# Design review: a minibinder for a lactococcin 972 family bacteriocin

The target was a lactococcin 972 family bacteriocin from Lysinibacillus xylanilyticus.

Target sequence: MYALIISVTGSFLIDDTNNNNARAAVKAGGGTWEVIWGLDRHSSEYNHPSKVHRSSAGNWSTNRQSEWEAPGNLAYIWVKTSLWGNTANWNVK

Starting binder: DEILRAQSQKMRGLDRYYRRRAAEGDEEAAEIYRRLYRLLYRFEDAVEDGDDELAYEIFDEFMEVVA

Predicted structure:
Amino acid sequence: MYALIISVTGSFLIDDTNNNNARAAVKAGGGTWEVIWGLDRHSSEYNHPSKVHRSSAGNWSTNRQSEWEAPGNLAYIWVKTSLWGNTANWNVK
Amino acid sequence: DEILRAQSQKMRGLDRYYRRRAAEGDEEAAEIYRRLYRLLYRFEDAVEDGDDELAYEIFDEFMEVVA
């Protein structure tokens, strides 16, 4: 018998033509989510105080996911930023 | 592998600390953050490339910046 795992996810189509470095951490899914824009990459940081969680980031060709993290541990993943199709997400188990 | 994960977590914690202090207008933290930022990306690249020895060297440099 398989347990049904329901993940809650938020996704965000990211346009890096604005001041993306000024984006602050936001509440999301009961945790705190932040997308960080660097010179050549972007990353997704997510932490949930009470549930197992992870973060993900993507570009035009690749999507990557962090390991599932225990409550309180920061989930972190990065990818190279592409000209289009950049994404960042979070998941809660 | 476990050593690099622990180093990564420490570097990310310090990166977040200085990033937030810089966003609050702390100019000394902003200067430190700009130096740490490049080292963090070089560390990430080294780990991605499997160059563990380089990653260890970069971690040492990173920790010297934060003293």

All structures and binding changes described here were computed, not measured.

## The helices over target Tyr76 and Trp78

In round 1, R16Q with E44D was predicted to harm binding. On binder helix 1, Arg16 had packed against target Glu45 and Leu74 and formed a salt bridge with Glu45; glutamine offered only a hydrogen bond to Glu45. On helix 2, the shorter Asp44 lost a salt bridge to target Arg41 and packing against target Tyr76. The starting design remained the reference.

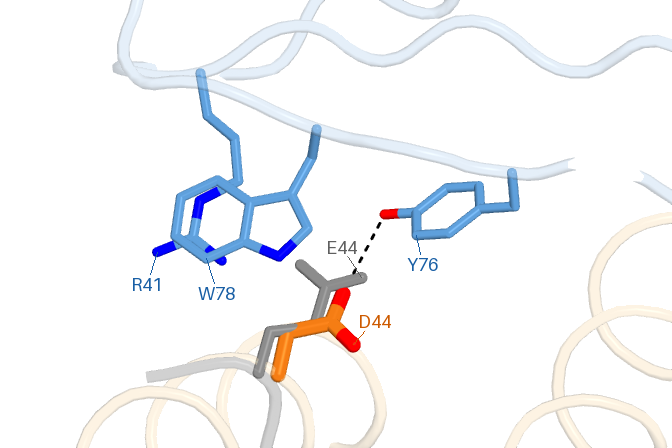
E44D beside target Arg41, Tyr76 and Trp78, with the old side chain gray, the new one orange and target residues blue. Only one of the repeated predictions is pictured each time, with dashes for its possible hydrogen bonds; only those that persist from model to model count as bonds in the text.

In round 2, E44D with E48L greatly weakened predicted binding, and the binder could not be placed reliably. Its Glu48 had paired with target Arg64 while resting on target Trp78. Leucine cannot supply that charge, which may have contributed.

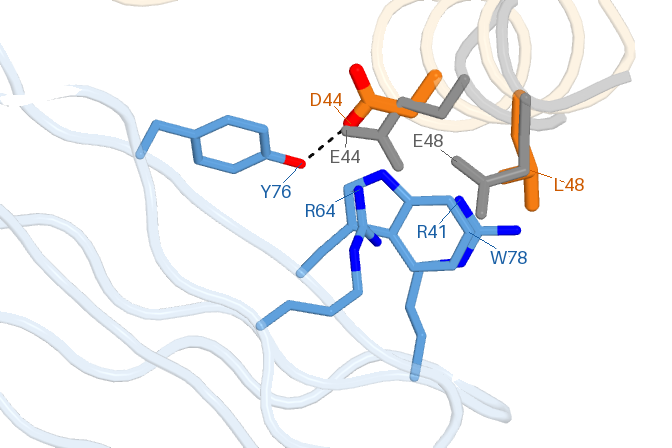
E44D and E48L near target Arg41, Arg64, Tyr76 and Trp78.

Round 3 compared R12V plus E44D with the reference, and modelled binding was judged far better. Binder Val12 lay against target Tyr76, as arginine had, while Asp44 kept a hydrogen bond to that ring and contact with target Trp78. The binder shifted, its Arg5, Gln9 and Arg16 gaining contacts with target Glu67, Glu69 and Glu34, respectively. A compact hydrophobic side chain may have let helix 1 settle better, though neither mutation was tested alone. Both entered the reference.

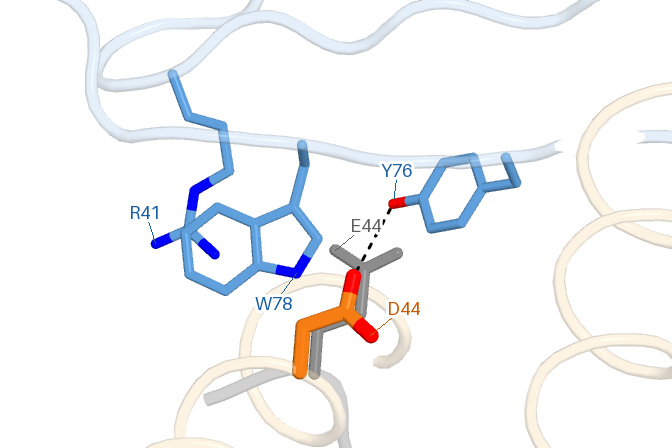
E44D with target Arg41, Tyr76 and Trp78.

## Helix 2 beside target Arg41

In round 4, Y37R with Y41L was computed to be harmful. Binder Tyr41 had packed against target Gly38 and Arg41, with a backbone hydrogen bond to the latter. Leucine kept only the Arg41 packing, suggesting that a broad ring covered this surface better. Binder Arg37 merely grazed target Ile36.

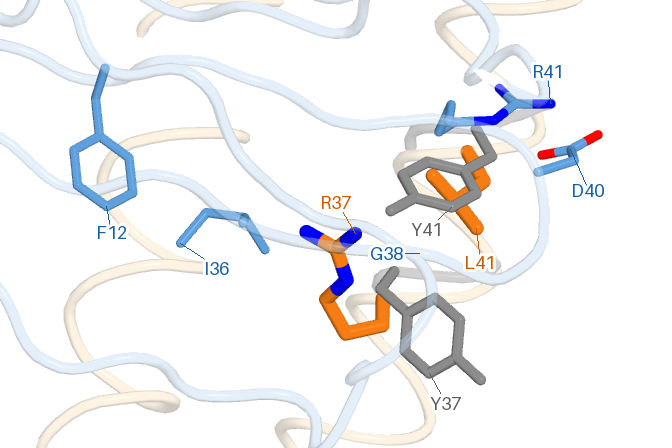
Y41L and Y37R near target Ile36, Gly38, Asp40 and Arg41.

Y41F with E48M weakened predicted binding in round 5. The binder shifted, but its Phe41 preserved the tyrosine's contacts. Its Met48 lay against target Arg64 and Trp78 without the former salt bridge, making the lost charge a plausible cause.

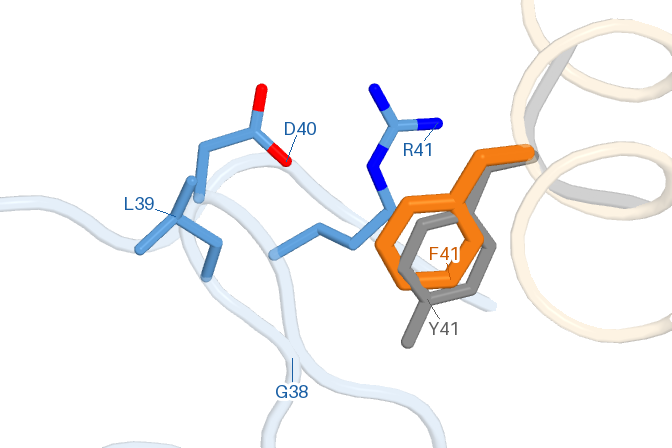
Y41F beside target Gly38, Leu39, Asp40 and Arg41.

## The target's glutamates and neighbouring Tyr76

Round 6 set Q9N, V12M and A23N against the reference; predicted binding was far worse, with no dependable bound structure. Shortening binder Gln9 may have broken its hydrogen bond to target Glu69, and methionine may have crowded target Tyr76. Binder Ala23 had been peripheral.

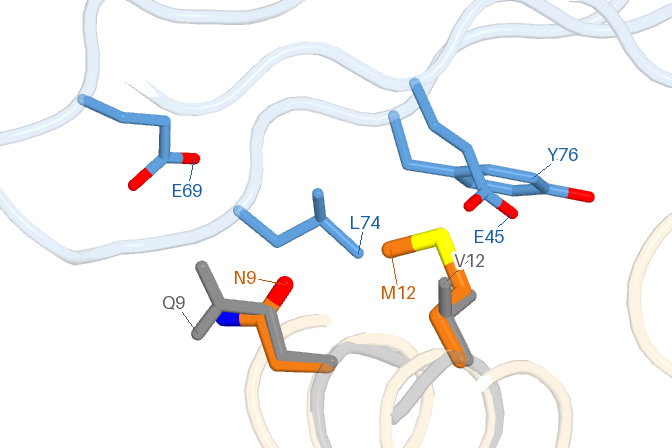
V12M and Q9N overlaid on the reference pose, near target Glu69, Leu74 and Tyr76.

In round 7, V12R, Y41F and D44F were predicted to be very harmful. Placement was uncertain, but both binder contacts with target Tyr76 had been altered: compact Val12 became long and charged, and position 44 lost its hydrogen-bonding group.

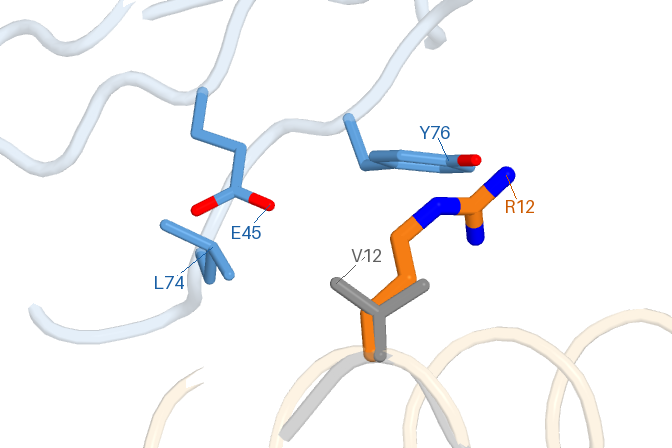
V12R overlaid on the reference pose, near target Glu45, Leu74 and Tyr76.

R5A with R19E sharply weakened modelled binding in round 8, leaving no trustworthy arrangement. Binder Arg5 had paired with target Glu69, and binder Arg19 with target Glu34 and Glu45. Alanine removed one positive charge, while glutamate probably turned the other's attraction into repulsion.

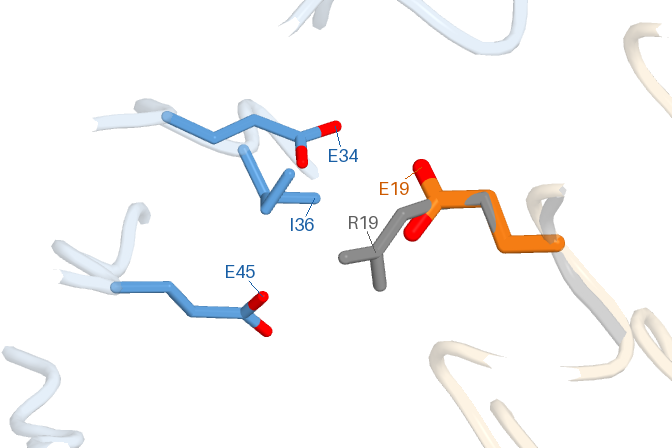
R19E overlaid on the reference pose, near target Glu34, Ile36 and Glu45.

The round 9 variant, V12R with R34E and L40Y, was predicted to bind far worse than the reference. Binder Arg34 had made no stable contact, and Leu40 had only brushed target Tyr76. Added bulk near that ring was a possible cause, but no reliable structure supported it.

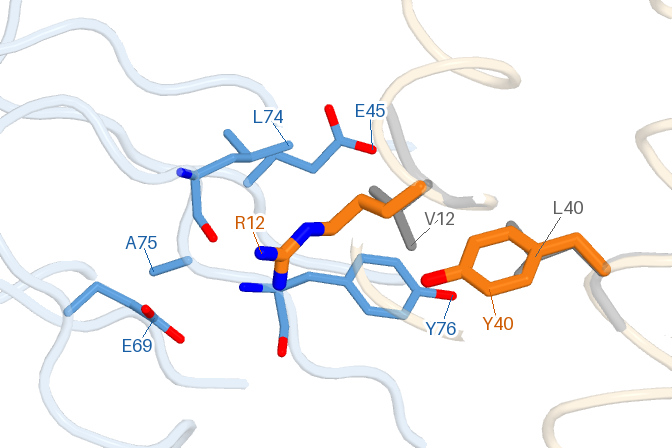
V12R and L40Y overlaid on the reference pose, near target Glu45, Leu74 and Tyr76.

In round 10, R19H with L40M was very harmful to computed binding, and the interface was unresolved. Histidine is shorter than arginine and mostly neutral, so it probably could not bridge target Glu34 and Glu45.

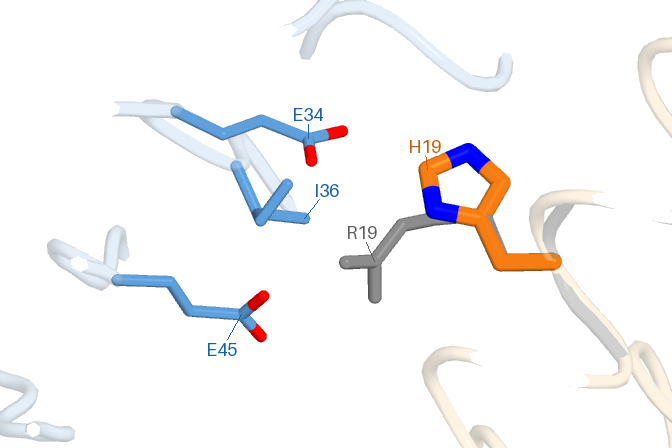
R19H overlaid on the reference pose, near target Glu34, Ile36 and Glu45.

## Helix 1 at the target loop around Glu69

In round 11, R5K, G13N and R38K improved predicted binding and were carried into the reference. Binder Lys5 retained packing against target Glu67 and the salt bridge to Glu69; binder Asn13 just reached target Leu74, and binder Lys38 made no lasting contact. The gain may have been indirect: binder Gln9 added a hydrogen bond to the backbone of target Leu74, and binder Arg16 regained packing against target Glu45. No single mutation could be credited.

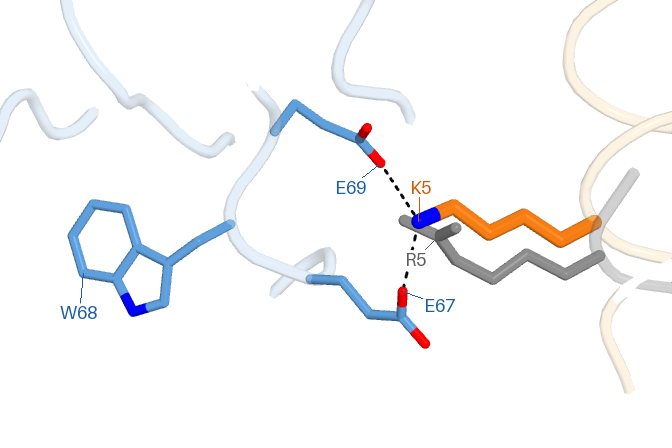
R5K beside target Glu67, Trp68 and Glu69.

In round 12, Q9I, D44V and D45E were predicted to be highly detrimental, and no credible complex emerged. The two hydrophobic side chains could not reproduce the hydrogen bonds to target Glu69, Leu74 and Tyr76. Lengthening binder Asp45 may also have disturbed its salt bridge to target Arg41.

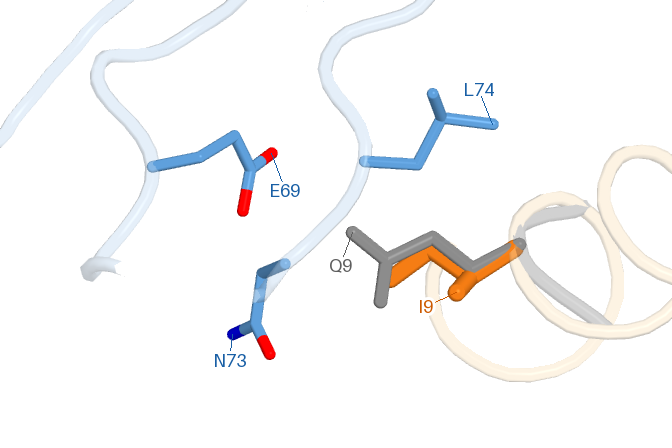
Q9I overlaid on the reference pose, near target Glu69, Asn73 and Leu74.

Q9R, V12W and Y37S greatly weakened modelled binding in round 13. Binder Arg9 gained a salt bridge to target Glu69, but binder Lys5 lost its own, and the hydrogen bond to target Leu74 disappeared. Tryptophan still covered target Leu74 and Tyr76, though its bulk may have hindered neighbouring contacts. Serine gave up only a faint contact with target Asn20.

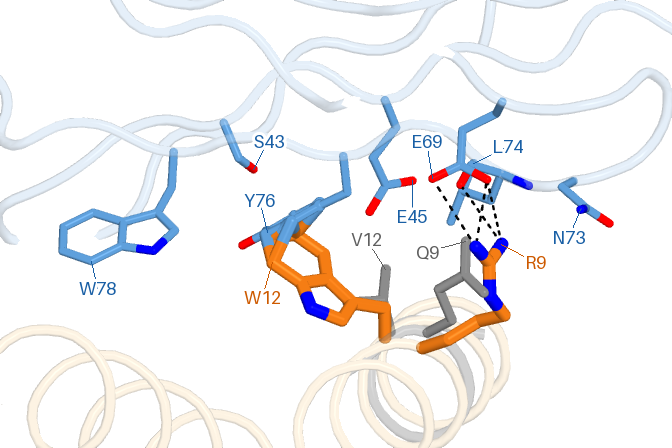
V12W and Q9R near target Glu45, Glu69, Leu74 and Tyr76.

## Both helices across the target's strands

Round 14 compared V12R plus Y37V with the reference, and predicted binding was far worse. Binder Arg12 added a hydrogen bond to target Tyr76, yet binder Gln9 lost its bond to target Glu69, and binder Arg16 stopped packing against target Glu45 and Leu74. The local gain apparently came at its neighbours' expense. Binder Val37 made no consistent contact.

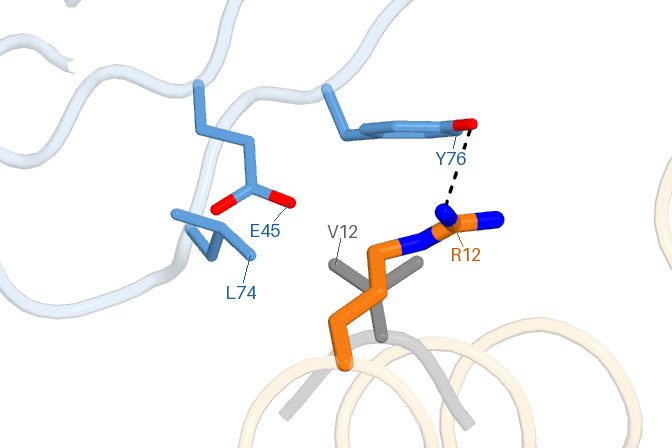
V12R beside target Glu45, Leu74 and Tyr76.

In round 15, R19Y, Y37Q and D45T were computed to be very harmful, with the binder's position left uncertain. The likely cost was charge on both helices: binder Arg19 had paired with target Glu34 and Glu45, and binder Asp45 with target Arg41.

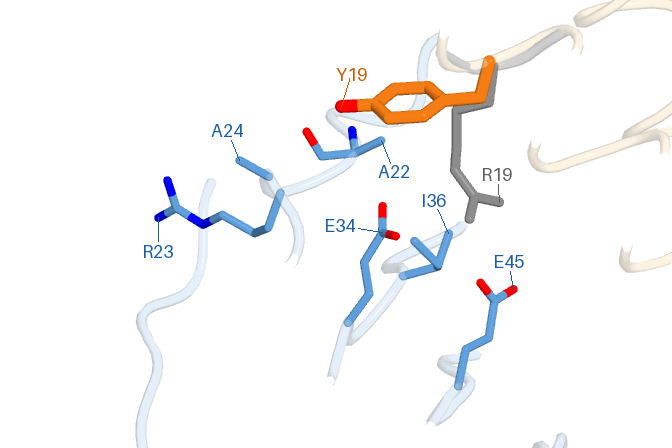
R19Y overlaid on the reference pose, near target Ala22, Glu34, Ile36 and Glu45.

V12R, Y33F and Y37V strongly weakened predicted binding in round 16. Both binder tyrosines had only skimmed target Asn20. As in round 14, arginine bonded to target Tyr76 while helix 1 lost contacts, here the hydrogen bond to target Glu69 and packing against target Glu45 and Ile36. Both rounds included Y37V, so arginine's responsibility remained an inference.

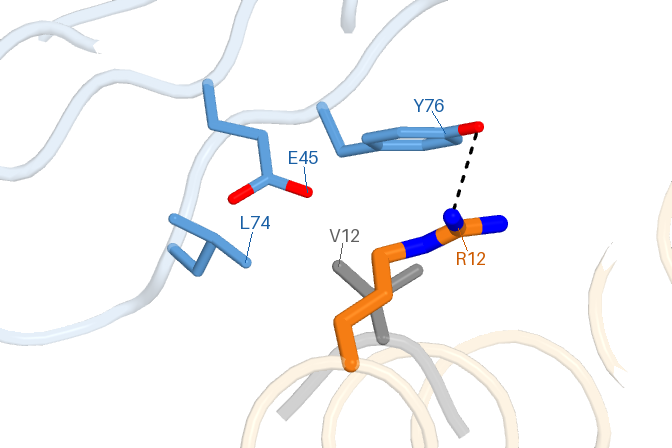
V12R with target Glu45, Leu74 and Tyr76.

The round 17 variant, R19Y with E48F, was judged far worse than the reference in modelled binding and gave no reliable structure. Aromatic rings presumably could not replace the salt bridges to target Glu34, Glu45 and Arg64.

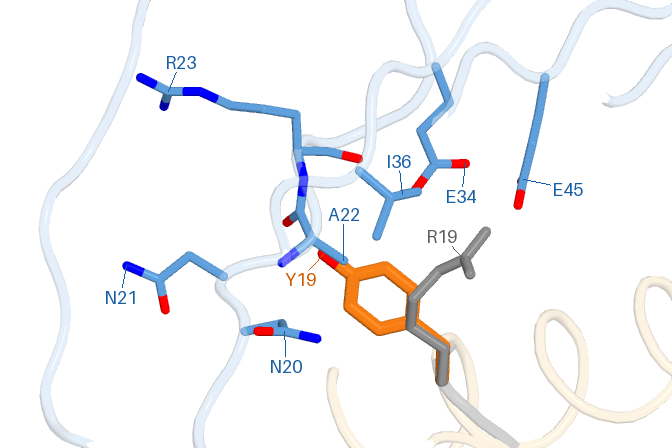
R19Y overlaid on the reference pose, near target Asn20, Glu34, Ile36 and Glu45.

In round 18, L40I, D44L and E48S were predicted to be very harmful. The bound geometry was uncertain, but leucine could not hydrogen-bond to target Tyr76, nor serine form a salt bridge with target Arg64, which probably loosened helix 2.

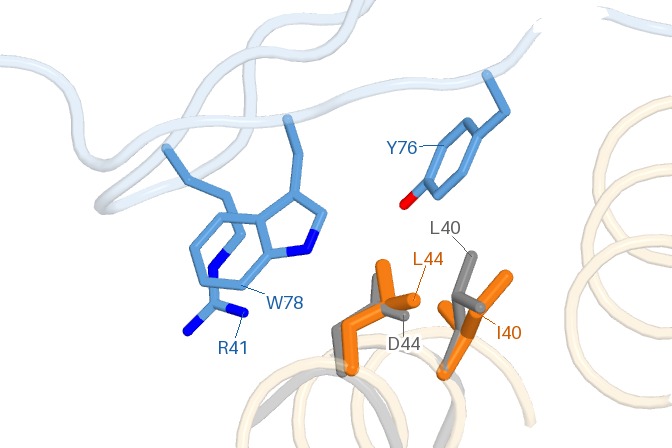
D44L and L40I overlaid on the reference pose, near target Arg41, Tyr76 and Trp78.

## The whole interface

The best design came from round 11 and carried R5K, R12V, G13N, R38K and E44D. Its interface was confidently modelled, and its predicted binding was far better than the starting design's.

Final binder: DEILKAQSQKMVNLDRYYRRRAAEGDEEAAEIYRRLYKLLYRFDDAVEDGDDELAYEIFDEFMEVVA

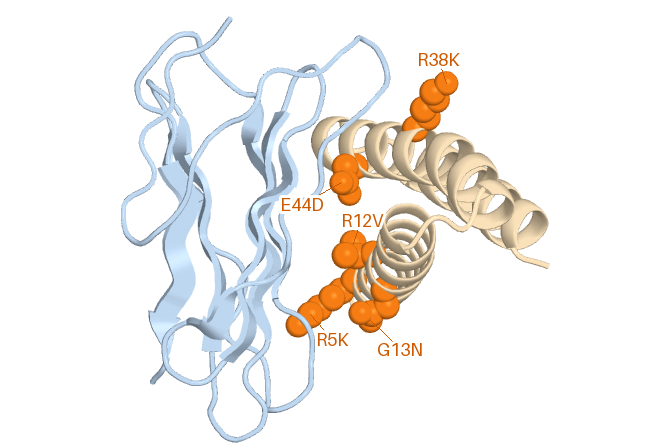
The final complex, with the target pale blue, the binder pale orange and side chains changed from the start as orange spheres.

On binder helix 1, the predictions favored positive charges around a small hydrophobic centre. Arg16, Arg19 and Arg20 engaged the target's Glu34 and Glu45 patch, while binder Lys5 paired with target Glu69. Binder Gln9 hydrogen-bonded to that same loop, and binder Val12 rested on target Leu74 and Tyr76.

On helix 2, they favored an aromatic ring at position 41, over target Gly38 and Arg41, followed by acids: Asp44 for target Tyr76, Asp45 for target Arg41, and Glu48 for target Arg64. Binder Asp44 and Glu48 also packed against target Trp78.

The predictions argued against enlarging binder Val12, replacing Gln9 or Arg19, making position 44 hydrophobic, or neutralizing Glu48. Every round combined mutations, so these preferences for individual positions remained inferences.